# Fitting a minibinder to ribosomal protein eS17

This site poses a mixed chemical problem: its helices present aromatic rings and small residues beside several arginines, so a partner must cover a nonpolar surface while accommodating positive charge. The target is small ribosomal subunit protein eS17 from TACK group archaea, and the binder has 82 residues.

Target sequence: MARLRMIAEELLRRYPDRFTTDFEHNKRALEELVEAESKYVRNALAGYITRYMRRISAAAEAASPSEPGEEAGGSEAGAAST

Starting binder: QSLWEKIFEEFSDEELDVFFARVDRIISYLKENGHPISPDHAVKIAYGMFKVARKGGSIGLSDAENFLSEEDIDEFLEEVSN

Modelled complex:
């Protein structure tokens, strides 16, 4: 179980620009980046990656409240929260 | 919202470690008793166990034998979610 978390962290380190805060997007990205052994492993990795991405996004917003533009580059669906 | 998204939204990092360890134990227990199931099926059973525990109930590992049918676990998840 700790292996899935460690693998997700390594994938984030290796491919930081391929993932978003969207679970379904990250699932599709994993299908291309990893010849995953099963749907279960893929879903679990996507869940950890999405959770971590959401934490990074939230932390960055809290640490830098006035940086419009560059922070929005990775977000596709900005409609719901502005 | 998928079950995978619910799991990663509802559980802390520590709870996720326990959750996935429980999934593995369910798979191993049922396989040793002649009832191999898919990991996705085991995730549903484990999620149901956590929902019952949060409501003050208890479902043990041997009770997993009551959810060998995907229809049975799907019905149960609807009941504990509503």
């Amino acid at each position: 179980m700790a292996r899935l978390r460690m693998i997700a962290e390594e994938l984030l380190r290796r491919y930081p620009d391929r993932f978003t805060t969207d679970f379904e997007h990250n699932k599709r990205a994993l299908e291309e980046l990893v010849e995953a052994e099963s749907k279960y492993v893929r879903n679990a990795l996507a869940g950890y990656i999405t959770r971590y991405m959401r934490r990074i996004s939230a932390a960055a917003e809290a640490a830098s409240p006035s940086e419009p533009g560059e922070e929005a580059g990775g977000s596709e669906a900005g409609a719901a929260s502005t | 919202q998928s079950l995978w998204e619910k799991i990663f939204e509802e559980f802390s990092d520590e709870e996720l470690d326990v959750f996935f360890a429980r999934v593995d134990r369910i798979i191993s227990y049922l396989k040793e008793n002649g009832h191999p199931i898919s990991p996705d099926h085991a995730v549903k059973i484990a999620y149901g166990m956590f929902k019952v525990a949060r409501k003050g109930g208890s479902i043990g590992l041997s009770d997993a034998e009551n959810f060998l049918s995907e229809e049975d676990i799907d019905e149960f998840l609807e009941e504990v979610s509503n």

All structures and binding changes here come from a computational model, not from measurement. Each step mutates the baseline, the best design so far, and is compared with it.

## The aromatic patch and its surroundings

Problem 1. Binder Glu5 lies against target Phe23, Phe8 against target Ala44, Gly47 and Tyr48, Phe20 against target Tyr40, Ala44 and Tyr48, and Asp24 against target Met1. What binding outcome is expected for Glu5Leu/Phe8Tyr/Phe20Leu/Asp24Asn?

Solution. Binding is likely much impaired, and the model cannot place the binder reliably. Altering both phenylalanines may spoil the fit, though no mutation is isolated.

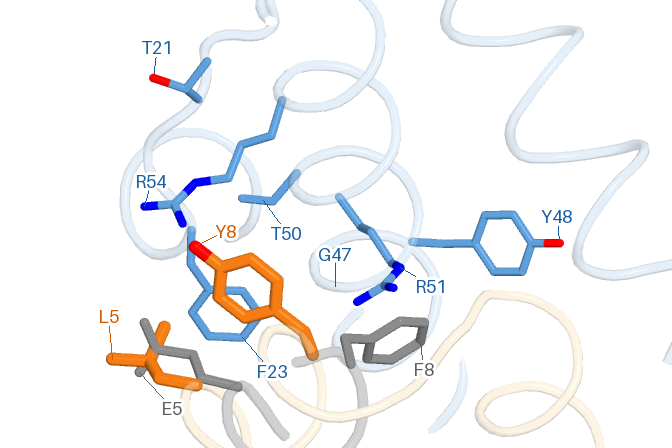
Phe8Tyr and Glu5Leu near target Phe23, Tyr48 and Arg51, with old side chains gray, new ones orange and target residues blue. In every panel, a dashed line is a polar contact in that particular model; the text follows the consensus of the predictions, so the two can differ.

Problem 2. Binder Ser12 grazes target Arg51, while Phe20 and Pro39 meet target Tyr40 and Asp24 meets target Met1. How does Ser12Asp/Phe20Trp/Asp24Thr/Pro39Ile change predicted affinity?

Solution. It probably lowers it, leaving the binding geometry uncertain. Tryptophan and isoleucine might crowd the target's Tyr40.

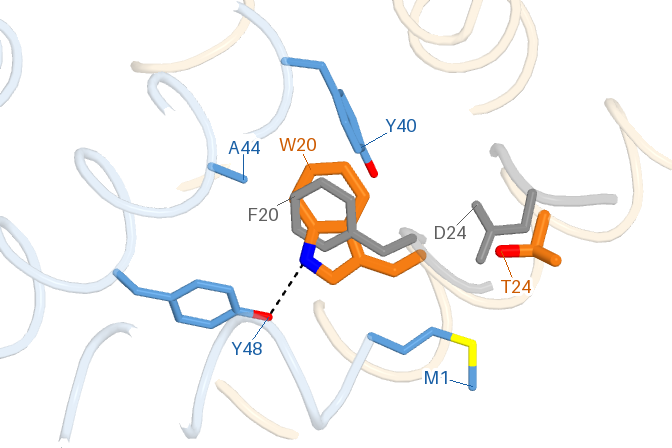
Phe20Trp and Asp24Thr beside target Met1, Tyr40, Ala44 and Tyr48.

Problem 3. Binder Ile59 sits in a loop without lasting target contact. Does Ile59Leu make a stronger partner?

Solution. No, an equivalent one is predicted. Leucine also stays off the target, and the baseline stands.

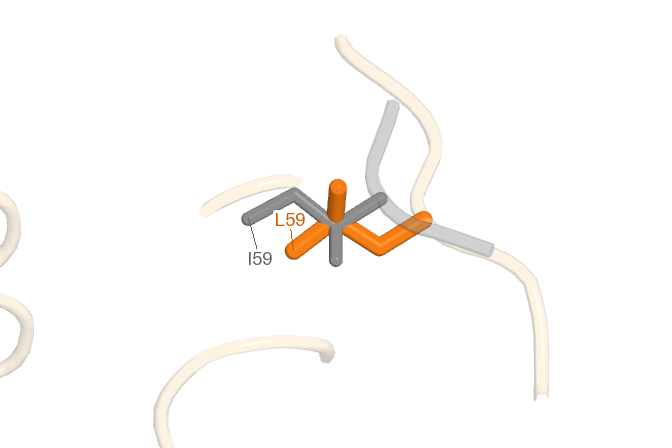
Ile59Leu, with no target residue close enough to draw.

## The arginine side and the periphery

Problem 4. Binder Trp4 rests on target Phe23, Tyr40, Asn43 and Ala44. Binder Glu9 forms a salt bridge with target Arg54, Asp13 with Arg51 and Arg55, and Asp17 with Arg5. Does Trp4Ala/Glu9Asp/Asp13Tyr/Asp17Met compromise recognition?

Solution. Yes, predicted recognition suffers severely, and no dependable arrangement emerges. Losing a large ring and two charges plausibly costs both packing and electrostatic attraction.

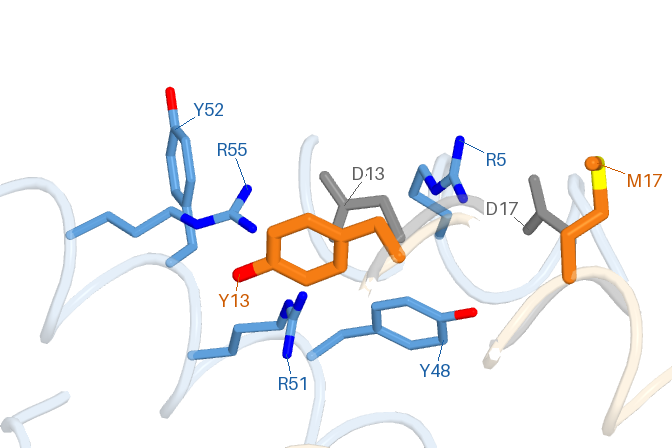
Asp13Tyr and Asp17Met near target Arg5, Arg51 and Arg55, with the variant laid onto the earlier pose.

Problem 5. Binder Ser2 brushes target Phe23, the Phe11 backbone hydrogen-bonds to target Arg51, and Glu9 and Asp17 pair with target arginines. If built, would Ser2Val/Glu9Lys/Phe11Val/Asp17Gln beat the baseline?

Solution. Probably not; it is predicted to fall short, with its placement unresolved. Reversing one negative charge and neutralizing another may weaken attraction to this basic surface.

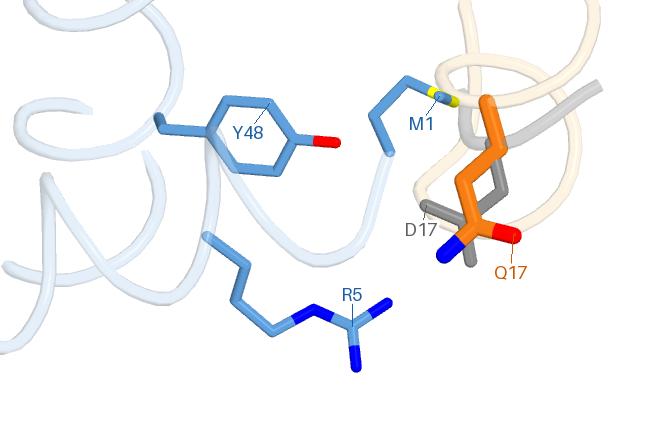
Asp17Gln near target Met1, Arg5 and Tyr48.

Problem 6. Binder Arg25, in helix 2, and Leu68, in a loop, have no stable target contacts. What is expected of Arg25Ser/Leu68Thr?

Solution. Binding is likely comparable to the baseline. Neither smaller, polar replacement engages the target, which may explain the tolerance.

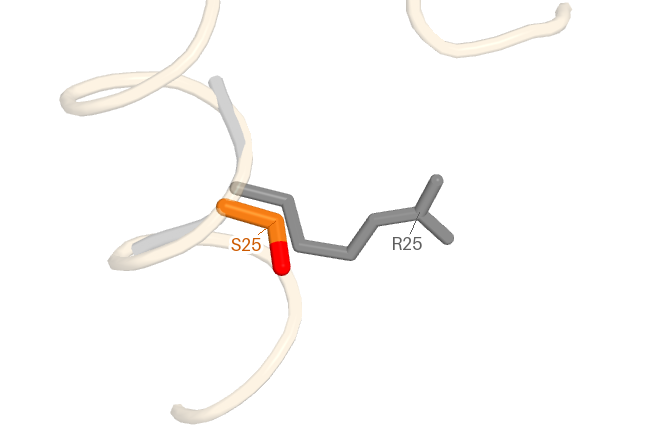
Arg25Ser, with no target residue in range.

Problem 7. Binder Ala21 only skims target Met1. How does Ala21Lys change predicted affinity?

Solution. It probably leaves it unchanged. The contact remains marginal, and the flexible lysine can presumably reach into solvent.

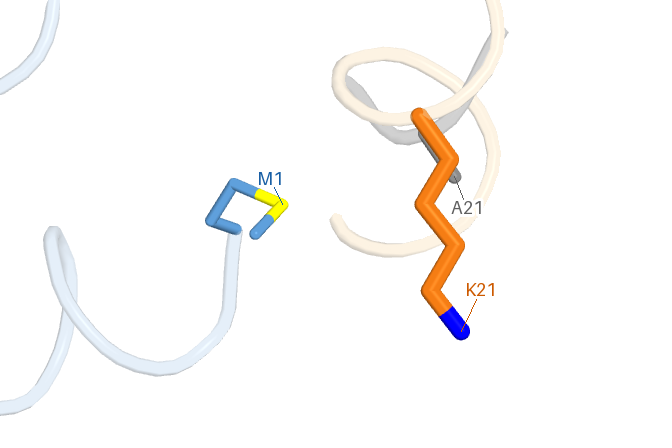
Ala21Lys beside target Met1.

Problem 8. Binder Glu32, in helix 2, holds no steady contact with the target. Does Glu32Lys make a stronger partner?

Solution. No, the two are predicted to be about equal. The reversed charge also lies outside the interface, and the starting design remains the baseline.

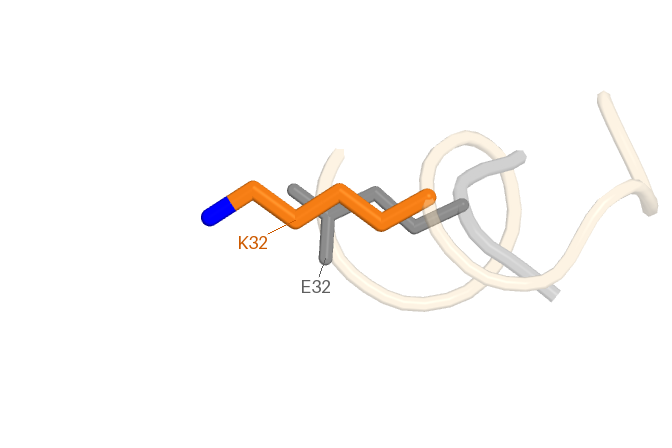
Glu32Lys, with no target residue nearby.

## Around target Tyr40 and beyond the interface

Problem 9. Binder Trp4, Phe20 and Val43 all touch target Tyr40, while Leu16 lies against target Tyr48 and Arg51. Does Trp4Asn/Leu16Glu/Phe20Tyr/Val43Phe compromise recognition?

Solution. Yes, predicted recognition falls sharply, and the model finds no convincing complex. Polar groups in a nonpolar patch could be costly, as could extra bulk at binder position 43.

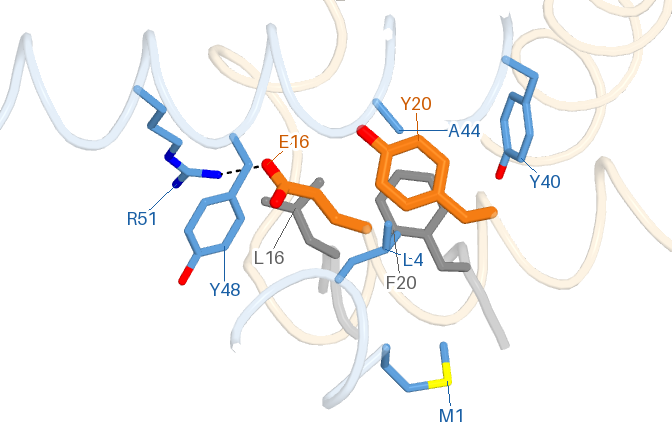
Phe20Tyr and Leu16Glu near target Tyr40, Ala44, Tyr48 and Arg51.

Problem 10. Binder Val23, in helix 2, touches target Tyr40; Glu14, Glu65 and Glu75 lack steady target contacts. Would Glu14Lys/Val23Ile/Glu65Arg/Glu75Ala beat the baseline?

Solution. Most likely, yes: predicted binding improves, and this becomes the baseline. Only Ile23 meets the target, still at Tyr40. Its extra carbon may fill space there, but this step cannot apportion credit.

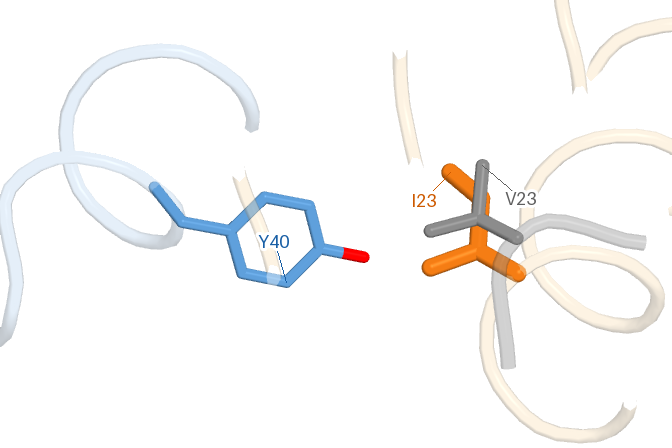
Val23Ile against target Tyr40.

Problem 11. Binder Ile59 and Val80, the latter in helix 5, are both outside the interface. What is expected of Ile59Leu/Val80Leu?

Solution. Binding is likely improved, and both mutations carry forward. Neither leucine engages the target, so contacts do not explain the gain. Ile59Leu alone was neutral in an earlier background, which hints at Val80Leu or the combination.

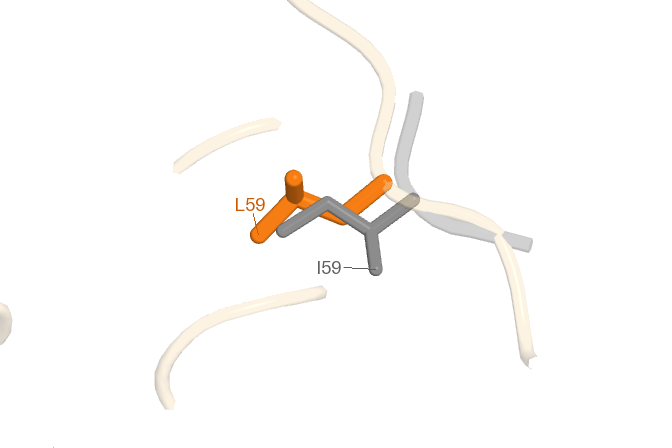
Ile59Leu, with no target residue within drawing distance.

Problem 12. Binder Ile23 rests against target Tyr40. How does the reversion Ile23Val change predicted affinity?

Solution. It probably lowers it greatly, so isoleucine stays. Valine still touches the same ring, but presumably fills the space less well. This isolated change suggests that isoleucine contributed in step 10.

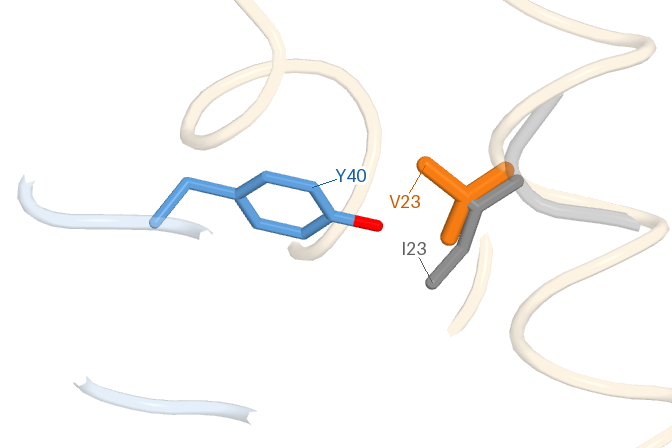
Ile23Val against target Tyr40.

## Helix 1, helix 3 and the loop by target Arg51

Problem 13. Binder Glu5 touches target Phe23 near the like-charged target Glu24, and binder Val43, in helix 3, touches target Tyr40. Does Glu5Lys/Val43Glu make a stronger partner?

Solution. No, a much weaker one is predicted. Lys5 keeps the Phe23 contact without the repulsion, while Glu43 trades Tyr40 for a hydrogen bond to target Asn43. Binder Pro39 shifts from target Tyr40 to Ser38, and binder Ala42 now meets Tyr40. Disturbed packing may outweigh the polar gains, though the mutations are not separated.

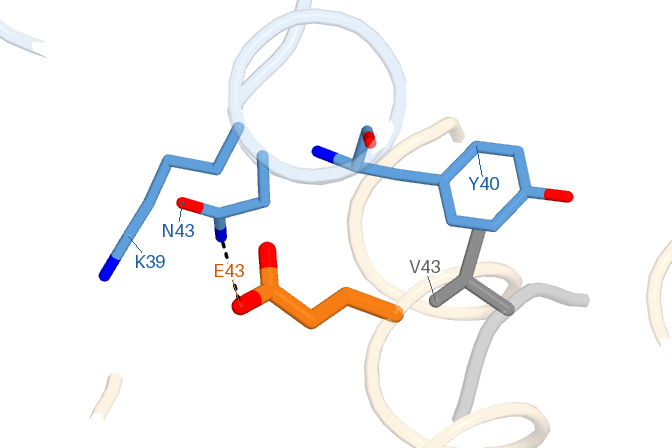
Val43Glu near target Lys39, Tyr40 and Asn43, with the old binder laid onto the new pose.

Problem 14. Binder Glu5, in helix 1, contacts target Phe23, and Ala21 grazes target Met1. Does Glu5Pro/Ala21Ser compromise recognition?

Solution. Yes, a large loss is predicted, and the baseline holds. Pro5 still touches Phe23, while Ser21 has no steady contact. Proline lacks a backbone NH and may distort the helix beside binder Trp4, but serine could contribute too.

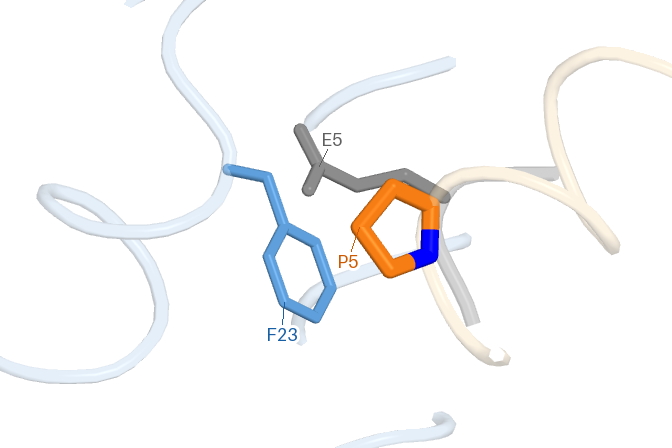
Glu5Pro beside target Phe23.

Problem 15. Binder Phe11, in a loop, hydrogen-bonds through its backbone to target Arg51. Would Phe11Met beat the baseline?

Solution. Most likely, yes: binding is predicted to improve, making this the baseline. The hydrogen bond persists, while binder Phe8 loses contact with target Ala44. No new contact explains the gain; flexible methionine may let the loop settle better.

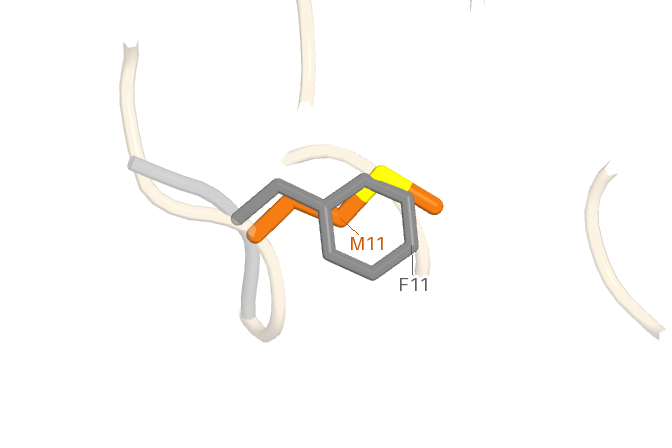
Phe11Met, with no target residue close enough to show.

Problem 16. Binder Glu32 and Lys55, the latter in helix 3, have no lasting target contacts. What is expected of Glu32Lys/Lys55Arg?

Solution. Binding is likely impaired, so neither is kept. Both remain off the target, and binder Phe8 regains target Ala44, leaving the loss unexplained by contacts. The earlier neutral result for Glu32Lys points tentatively to Lys55Arg or the changed background.

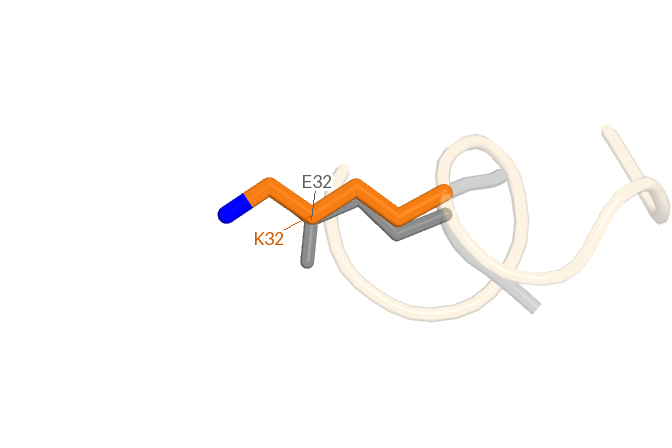
Glu32Lys, with no target residue near enough to appear.

## What the target wants

The best design comes from step 15 and carries Phe11Met/Glu14Lys/Val23Ile/Ile59Leu/Glu65Arg/Glu75Ala/Val80Leu. It is predicted to bind far better than the start, with a confidently modelled interface.

Final binder: QSLWEKIFEEMSDKELDVFFARIDRIISYLKENGHPISPDHAVKIAYGMFKVARKGGSLGLSDARNFLSEEDIDAFLEELSN

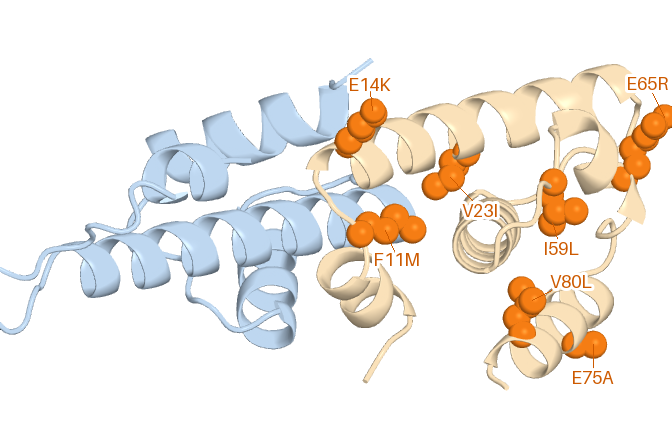
The final complex, with the target pale blue, the binder pale orange and side chains that differ from the start as orange spheres.

The predictions favor aromatic binder residues Trp4, Phe8 and Phe20, with nonpolar Leu16, across the target surface from Phe23 and Tyr40 to Tyr48. Around target Tyr40, they favor isoleucine over valine at binder position 23, alongside compact Pro39 and Val43. They also favor keeping binder Asp13 opposite target Arg51 and Arg55, Asp17 opposite target Arg5, and methionine at binder position 11, whose backbone bonds to target Arg51.

The predictions disfavor resizing the binder's aromatics, putting charge into its nonpolar patch, removing its arginine-facing acids and placing proline at its position 5. These cautions come from combined mutations, so they are less certain than the preferences for Ile23 and Met11.